The target is a thioesterase from Bacteroidota.

Target sequence: MSRIKLSIPDHFDYLTQMKLRIYDMNYGSHMGNDSVLSIVHEARVRFLASINAEEKNFYGLLLLMADSAIVYKKEAFYGDLLEIKISVSEIYSHGFELFYLISNVSHNLEIARIKTGMVCCDPITRKINRLPKKFAQKFR

Starting nanobody, numbered sequentially along the chain: QVQLVESGGGLVQPGRSLRLSCAASGYTISKSISAWYRQAPGKQRELVASISPRGFTYYADSVKGRFTISRDNGKNTVYLQMNSLKPEDTAVYYCNVDLSQYWGQGTQVTVSS

Backbone model:
Amino acid sequence: MSRIKLSIPDHFDYLTQMKLRIYDMNYGSHMGNDSVLSIVHEARVRFLASINAEEKNFYGLLLLMADSAIVYKKEAFYGDLLEIKISVSEIYSHGFELFYLISNVSHNLEIARIKTGMVCCDPITRKINRLPKKFAQKFR
Amino acid sequence: QVQLVESGGGLVQPGRSLRLSCAASGYTISKSISAWYRQAPGKQRELVASISPRGFTYYADSVKGRFTISRDNGKNTVYLQMNSLKPEDTAVYYCNVDLSQYWGQGTQVTVSS
């Protein structure tokens, strides 16, 4: 059985930092596997804000997560300072792929690699919609 | 060989401005994220601001609205404009490019009345 592999892209489009909070911990006193998606969700919201967008208003559309893949590398603990890097790694006709690299600045370690598939939807019809050209042009 | 040279630090009174520069050689800064970090005595080095190849920016909450990161690709230089400086901005400021291990010596910023 082969494991999921995620290659680090050649460049990143956005960088942010977050301290791990008690709400990010699991019973075993380290960052929970499910908390990774919550952490990258916050990072994604910050990235979108940097281009004057939101998930509920992405150039007039809804932006939804269609799928995700996570590769865990190292554990992280309460109070650790994380650095999250985002790449718009692939552009599709109706969405795009985001790659996230999480590093632990406190201990200089790679924590996780994450990929989320993002799709655009019409907020009224709820049907899949084409990716706005303004967004695609920013990443050509 | 990549080199990063920070400049523009100094001693200033609260409310004043400084502009930091980071000149890069041996690397084209427009290819990757450029970032400013700072480290105060007894604290971890923290990300202050970053700018991506496509111009997307990040600012730490403590500096948002006061600091502006910018880049001049022709001079291969990244800048940090620091307005409305506060005593808590006192730190050594470091430039970093491509998330590599390349760090300059840093430039001291001291905000004191």

All structures and outcomes here are computed predictions about the binding interface, not measurements.

The predicted binding call for Thr57Ile + Leu99Asp is a large gain. In CDR3, Leu99 only rests against target Lys85, while Asp99 adds a salt bridge to it. CDR2 position 57 grazes target Tyr14 and Ser50 with either side chain. The charge pair is the likelier cause, though neither mutation is tested alone. Both enter the working design.

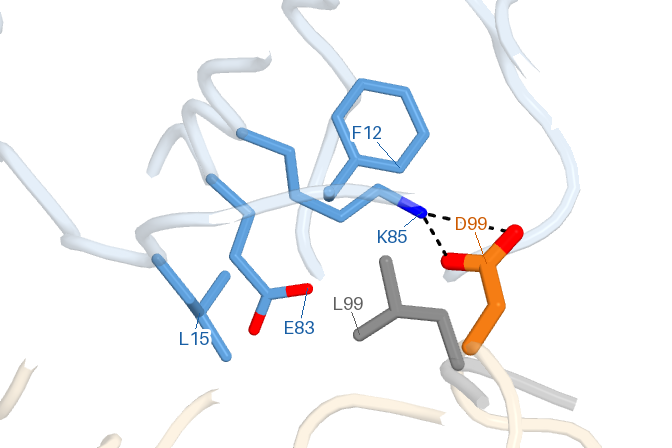
Leu99Asp near target Glu83 and Lys85, with the old side chain gray, the new one orange and target residues blue. Here and below, any dashes link polar atoms that lie close in one sampled model; some don't hold up in repeat predictions, and the text doesn't count them.

The modelled effect of Ile33Thr + Asp99Gly on binding is strongly negative. No reliable pose emerges, so the new contacts are unknown. Threonine offers less hydrophobic surface where CDR1's Ile33 meets target Phe12, Tyr14 and Leu15, and glycine cannot form the salt bridge to target Lys85. Either could matter, and both are dropped.

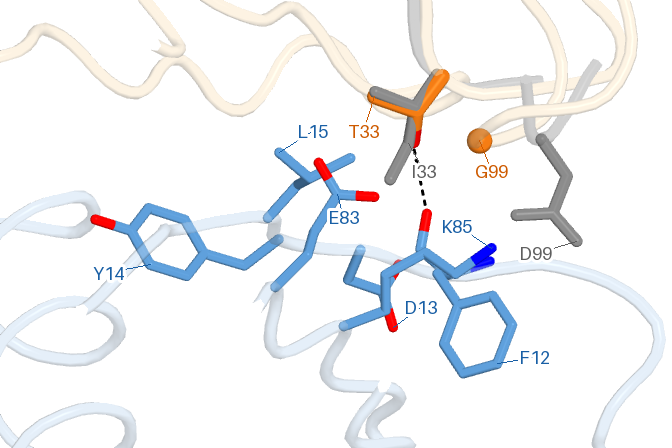
Ile33Thr + Asp99Gly beside target Phe12, Tyr14, Leu15 and Lys85.

Ile33Gln + Ser50Lys + Ser52Trp is expected to make the binder much less potent at binding than the working design, and the complex cannot be modelled with confidence. The binder's Ser50 and Ser52, in CDR2, hydrogen-bond to the target backbone at Leu15 and Asp13, respectively. Larger side chains may not fit so close to this strand, and glutamine makes position 33 polar. None is kept.

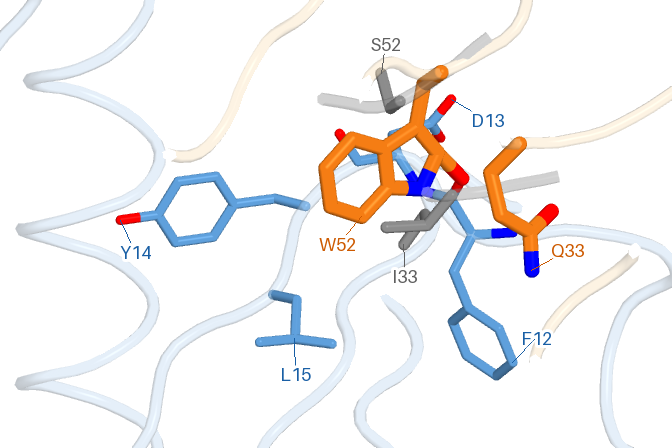
Ser52Trp and Ile33Gln beside target Phe12, Asp13, Tyr14 and Leu15.

Model output for Gln101Lys: essentially unaltered binding. Neither side chain at this CDR3 position makes a lasting target contact, so the added charge apparently finds no partner. Framework Tyr37 loses its packing against target Glu83 at no evident cost. Gln101 stays.

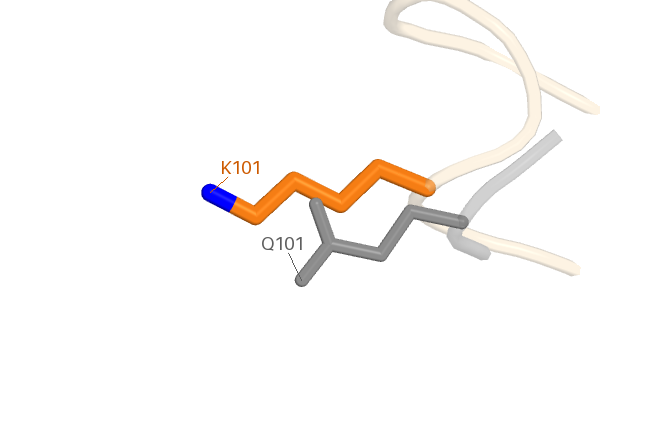
Gln101Lys, with no target residue close enough to draw.

For Ile33Gly + Phe56Leu + Tyr58Glu, predicted binding moves sharply downward, and the binder's placement becomes uncertain. Glycine removes the side chain touching target Phe12, Tyr14 and Leu15. CDR2 also loses the Phe56 ring, which reaches target Phe47, Ile51 and Phe139, and the Tyr58 ring, which covers target Tyr14 to Thr16. The combined loss of nonpolar surface may be too much, and the set is discarded.

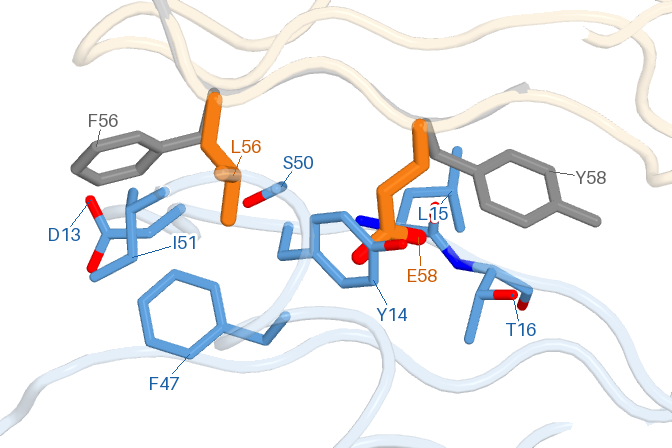
Phe56Leu and Tyr58Glu laid onto the earlier design's pose, near target Tyr14, Thr16, Phe47 and Ile51.

The computed binding call for Ala35Tyr + Ile57Phe is a large loss. Ala35 in CDR1 only brushes target Leu15, and Ile57 does the same with target Tyr14 and Ser50. An aromatic ring may crowd either spot, but without a dependable pose this remains a guess. The working design is unchanged.

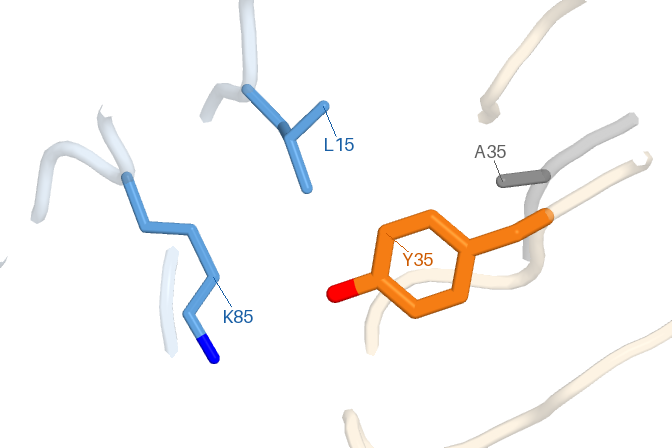
Ala35Tyr near target Leu15 and Lys85.

The predicted effect of Phe56Val on binding is positive. Valine retains contact with Phe47, Ile51 and Phe139 on the target's helices, gives up target Asp13 and Lys138, and picks up target Tyr14. Nearby, binder Arg54 adds backbone hydrogen bonds involving target Lys138 and Arg140. A compact, branched side chain may let CDR2 settle better against this hydrophobic patch. Val56 is carried forward.

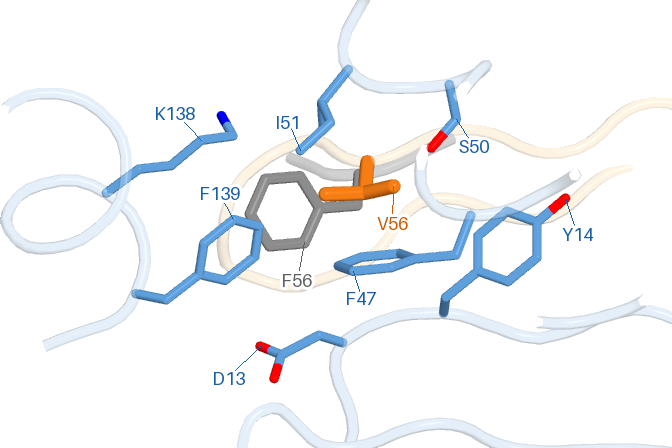
Phe56Val among target Tyr14, Phe47, Ile51 and Phe139.

By prediction, Ser50Gly + Ile57Val + Tyr58Glu leaves the binder far less potent at binding than the working design. Glu58 still lies along target Tyr14 to Thr16 and even gains hydrogen bonds to Tyr14 and Thr16. However, Gly50 loses target Leu15, and Val56 loses target Phe47, while position 57 remains marginal. The new polar contacts seem not to make up for thinner packing, and all three mutations are left out.

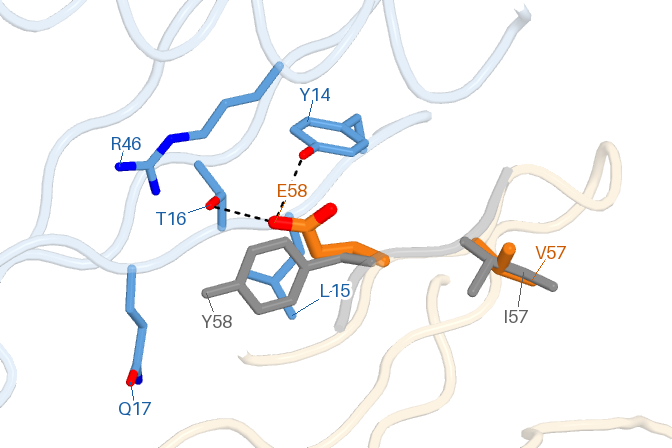
Tyr58Glu and Ile57Val near target Tyr14, Leu15 and Thr16.

Model output for Ile33Met: impaired binding. Methionine keeps target Tyr14 and Leu15 but trades Phe12 for Asp13, and binder Asp99 loses its salt bridge to target Lys85. Since both side chains are hydrophobic, this single mutation suggests that isoleucine's branched shape matters. Ile33 stays.

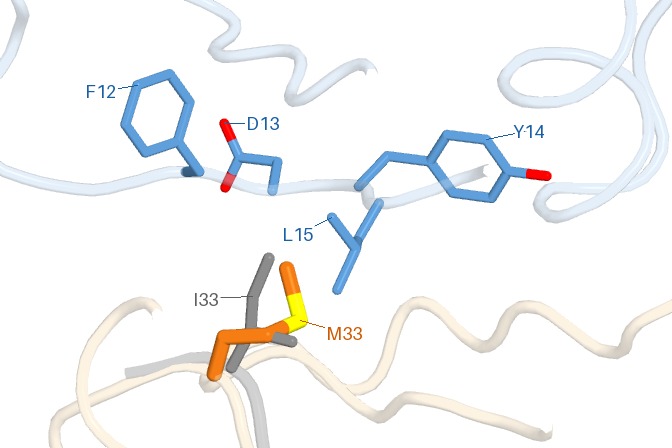
Ile33Met against target Phe12, Asp13, Tyr14 and Leu15.

With Ser32Gly + Asp98Gly + Ser100Gly, predicted binding moves upward. Position 32 in CDR1 and position 98 in CDR3 have no stable target contact before or after, and position 100 loses only a faint touch on target Glu83. The visible change is at binder Asp99, which now rests against target Phe12 and forms a backbone hydrogen bond with target Lys85. It gives up the salt bridge but also escapes the like charge of target Glu83. The flanking glycines may let CDR3 adopt this arrangement, although no single mutation can be credited. All three join the working design.

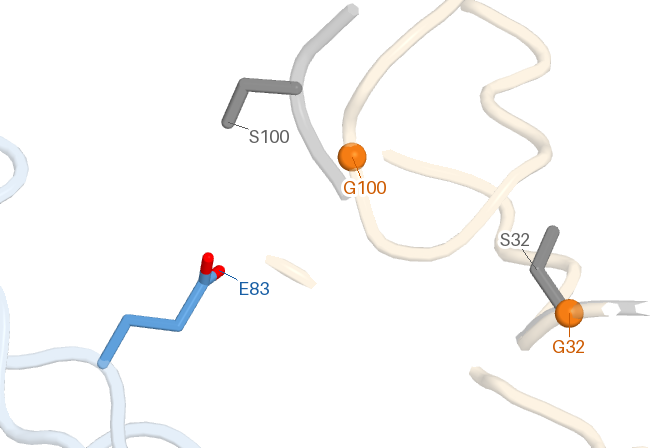
Ser100Gly and Ser32Gly, shown with target Glu83.

The predicted binding call for Tyr58Val + Asp99Phe is a heavy loss. Phe99 keeps the backbone bond with target Lys85 and spreads over target Asp10, His11 and Phe12. Val58, however, reaches only target Tyr14, leaving Leu15 and Thr16. Framework Leu47 also loses target Thr16, and Val56 loses target Tyr14 and Ile51. Loosening around position 58 plausibly outweighs the added CDR3 contact. Neither mutation is retained.

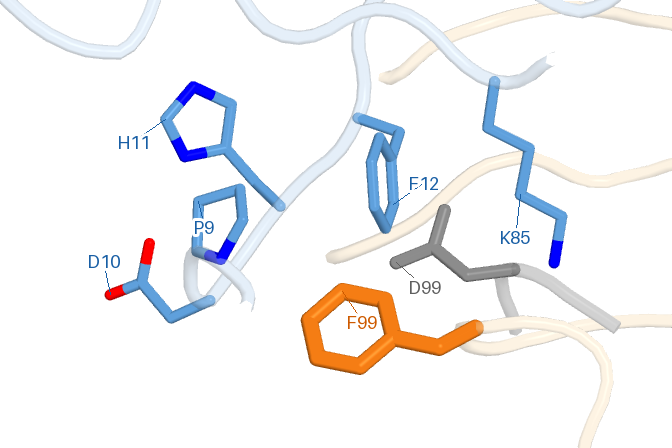
Asp99Phe near target Asp10, His11, Phe12 and Lys85.

The computed effect of Ile33Tyr + Val56Met on binding is strongly negative. Tyr33 keeps target Phe12 and Leu15 and gains a hydrogen bond to target Lys85. Met56 keeps the helical patch and adds target Asp13 and Ser50. Both lose target Tyr14, which may be the cost of these longer side chains, but the contacts do not readily explain so large a drop. The pair is dropped.

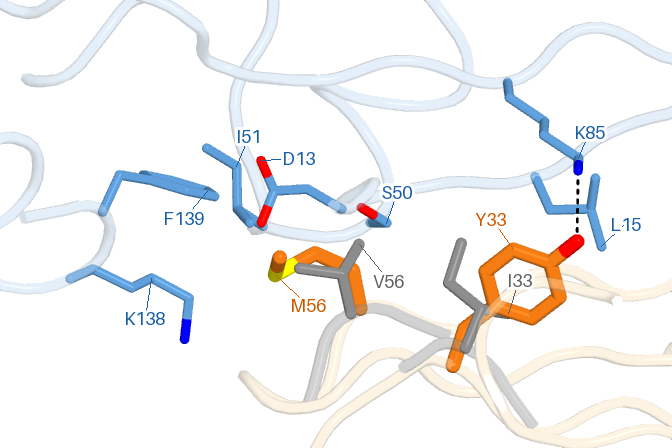
Val56Met and Ile33Tyr near target Leu15, Ile51, Lys85 and Phe139.

Ser50Arg + Arg54Leu is predicted to make the binder much less potent at binding than the working design, with no trustworthy pose. In CDR2, Arg54 forms a salt bridge with target Asp13 and hydrogen-bonds to the target backbone from Lys138 to Arg140. Leucine's side chain can do neither, and arginine at binder position 50 may be too bulky beside target Leu15. Both are set aside.

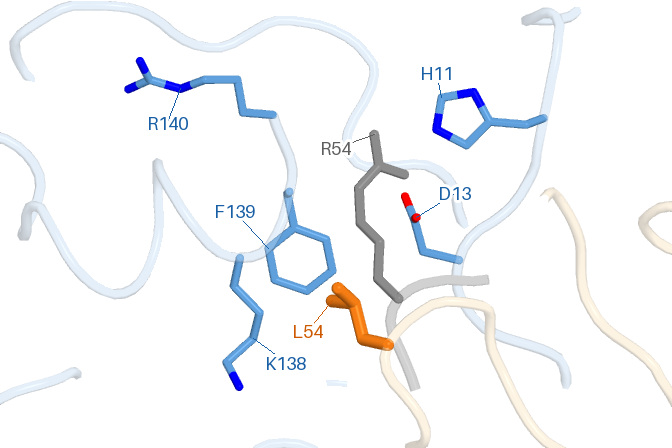
Arg54Leu near target Asp13, Lys138, Phe139 and Arg140.

Model output for Ile33Leu + Ala35Ile + Tyr58Leu: severely impaired binding. Leu33 trades target Tyr14 for Lys85, and Ile35 makes fuller contact with target Leu15, but Leu58 holds only target Tyr14. Binder Leu47, Ser50 and Val56 lose target Thr16, Leu15 and Tyr14, respectively. The pattern resembles the step with Val58, suggesting that these aliphatic side chains cannot cover the strand as tyrosine does. The working design stands.

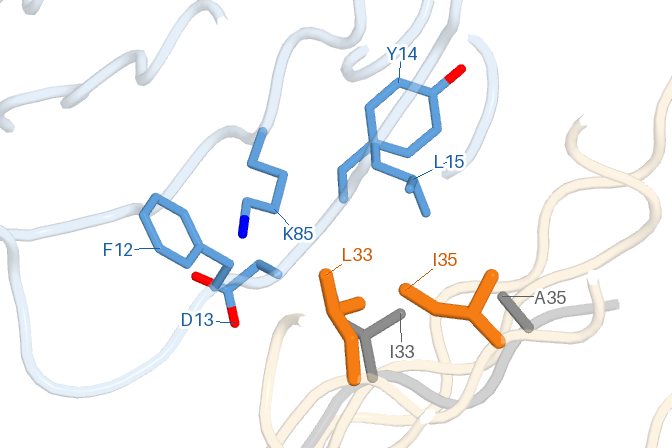
Ile33Leu and Ala35Ile near target Phe12, Tyr14, Leu15 and Lys85.

For Gly98Asp + Asp99Leu, which restores two starting residues, modelled binding moves downward. Asp98 finds no steady partner. Leu99 keeps target Phe12 and the backbone bond with target Lys85, adding packing against that lysine, while binder Tyr37 loses its packing against target Glu83. These small shifts explain little; reduced loop flexibility or the loss of negative charge at position 99 could contribute. Gly98 and Asp99 stay.

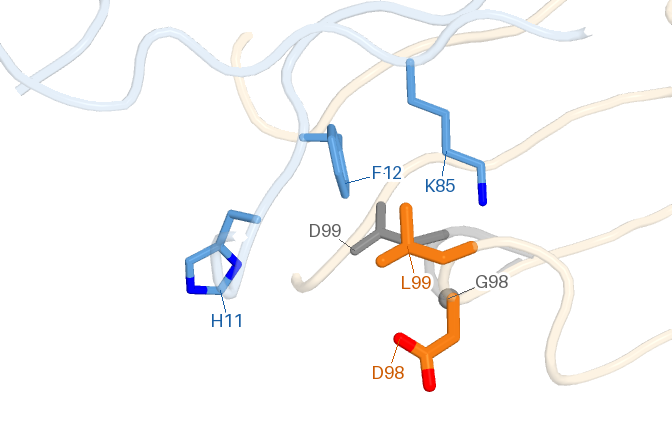
Asp99Leu and Gly98Asp near target His11, Phe12 and Lys85.

The predicted binding call for Arg54Glu is a large loss. The salt bridge to target Asp13 and the hydrogen bonds to target Lys138 through Arg140 disappear. The binder adopts a different pose, in which Glu54 merely skims target Gln17, Lys19 and Leu81. Glutamate would probably be repelled by Asp13 and cannot donate side-chain hydrogen bonds to backbone carbonyls, so Arg54 appears to anchor the pose and is kept.

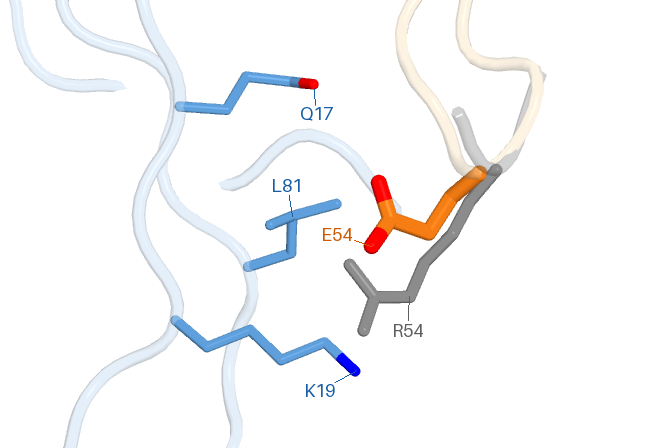
Arg54Glu, with the old binder laid onto the new pose, near target Gln17, Lys19 and Leu81.

The best design overall carries Ser32Gly + Phe56Val + Thr57Ile + Asp98Gly + Leu99Asp + Ser100Gly. It is predicted to bind far better than the starting nanobody, with a confidently modelled interface.

Final sequence: QVQLVESGGGLVQPGRSLRLSCAASGYTISKGISAWYRQAPGKQRELVASISPRGVIYYADSVKGRFTISRDNGKNTVYLQMNSLKPEDTAVYYCNVGDGQYWGQGTQVTVSS

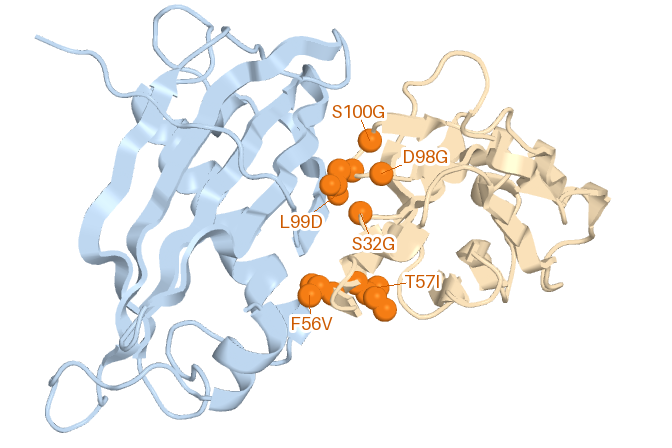
The final complex, with the target pale blue, the binder pale orange and side chains that differ from the start shown as orange spheres.

The predictions favor a binder that closely covers the target from Phe12 to Gln17. That means branched, hydrophobic Ile33, the broad ring of Tyr58, and small serines at binder positions 50 and 52. They also favor Arg54 linking target Asp13 to the backbone at the target's C-terminus, and compact Val56 against target Tyr14, Phe47, Ile51 and Phe139. Framework Tyr37, Gln44 and Leu47, never varied, add hydrogen bonds to target Glu83, Ser106 and Gln17, respectively. In CDR3, the preferred arrangement is Asp99 between glycines, touching target Phe12 and Lys85 without needing a salt bridge.

The clearest things to avoid, from single mutations, are a negative charge at binder position 54 and methionine at 33. Combined mutations also argue, less directly, against other replacements for Ile33 or Tyr58 and against added bulk at binder positions 35, 50 and 52. Extra contacts elsewhere do not rescue predicted binding in the variants that loosen their hold on the target's Tyr14 to Thr16 strand.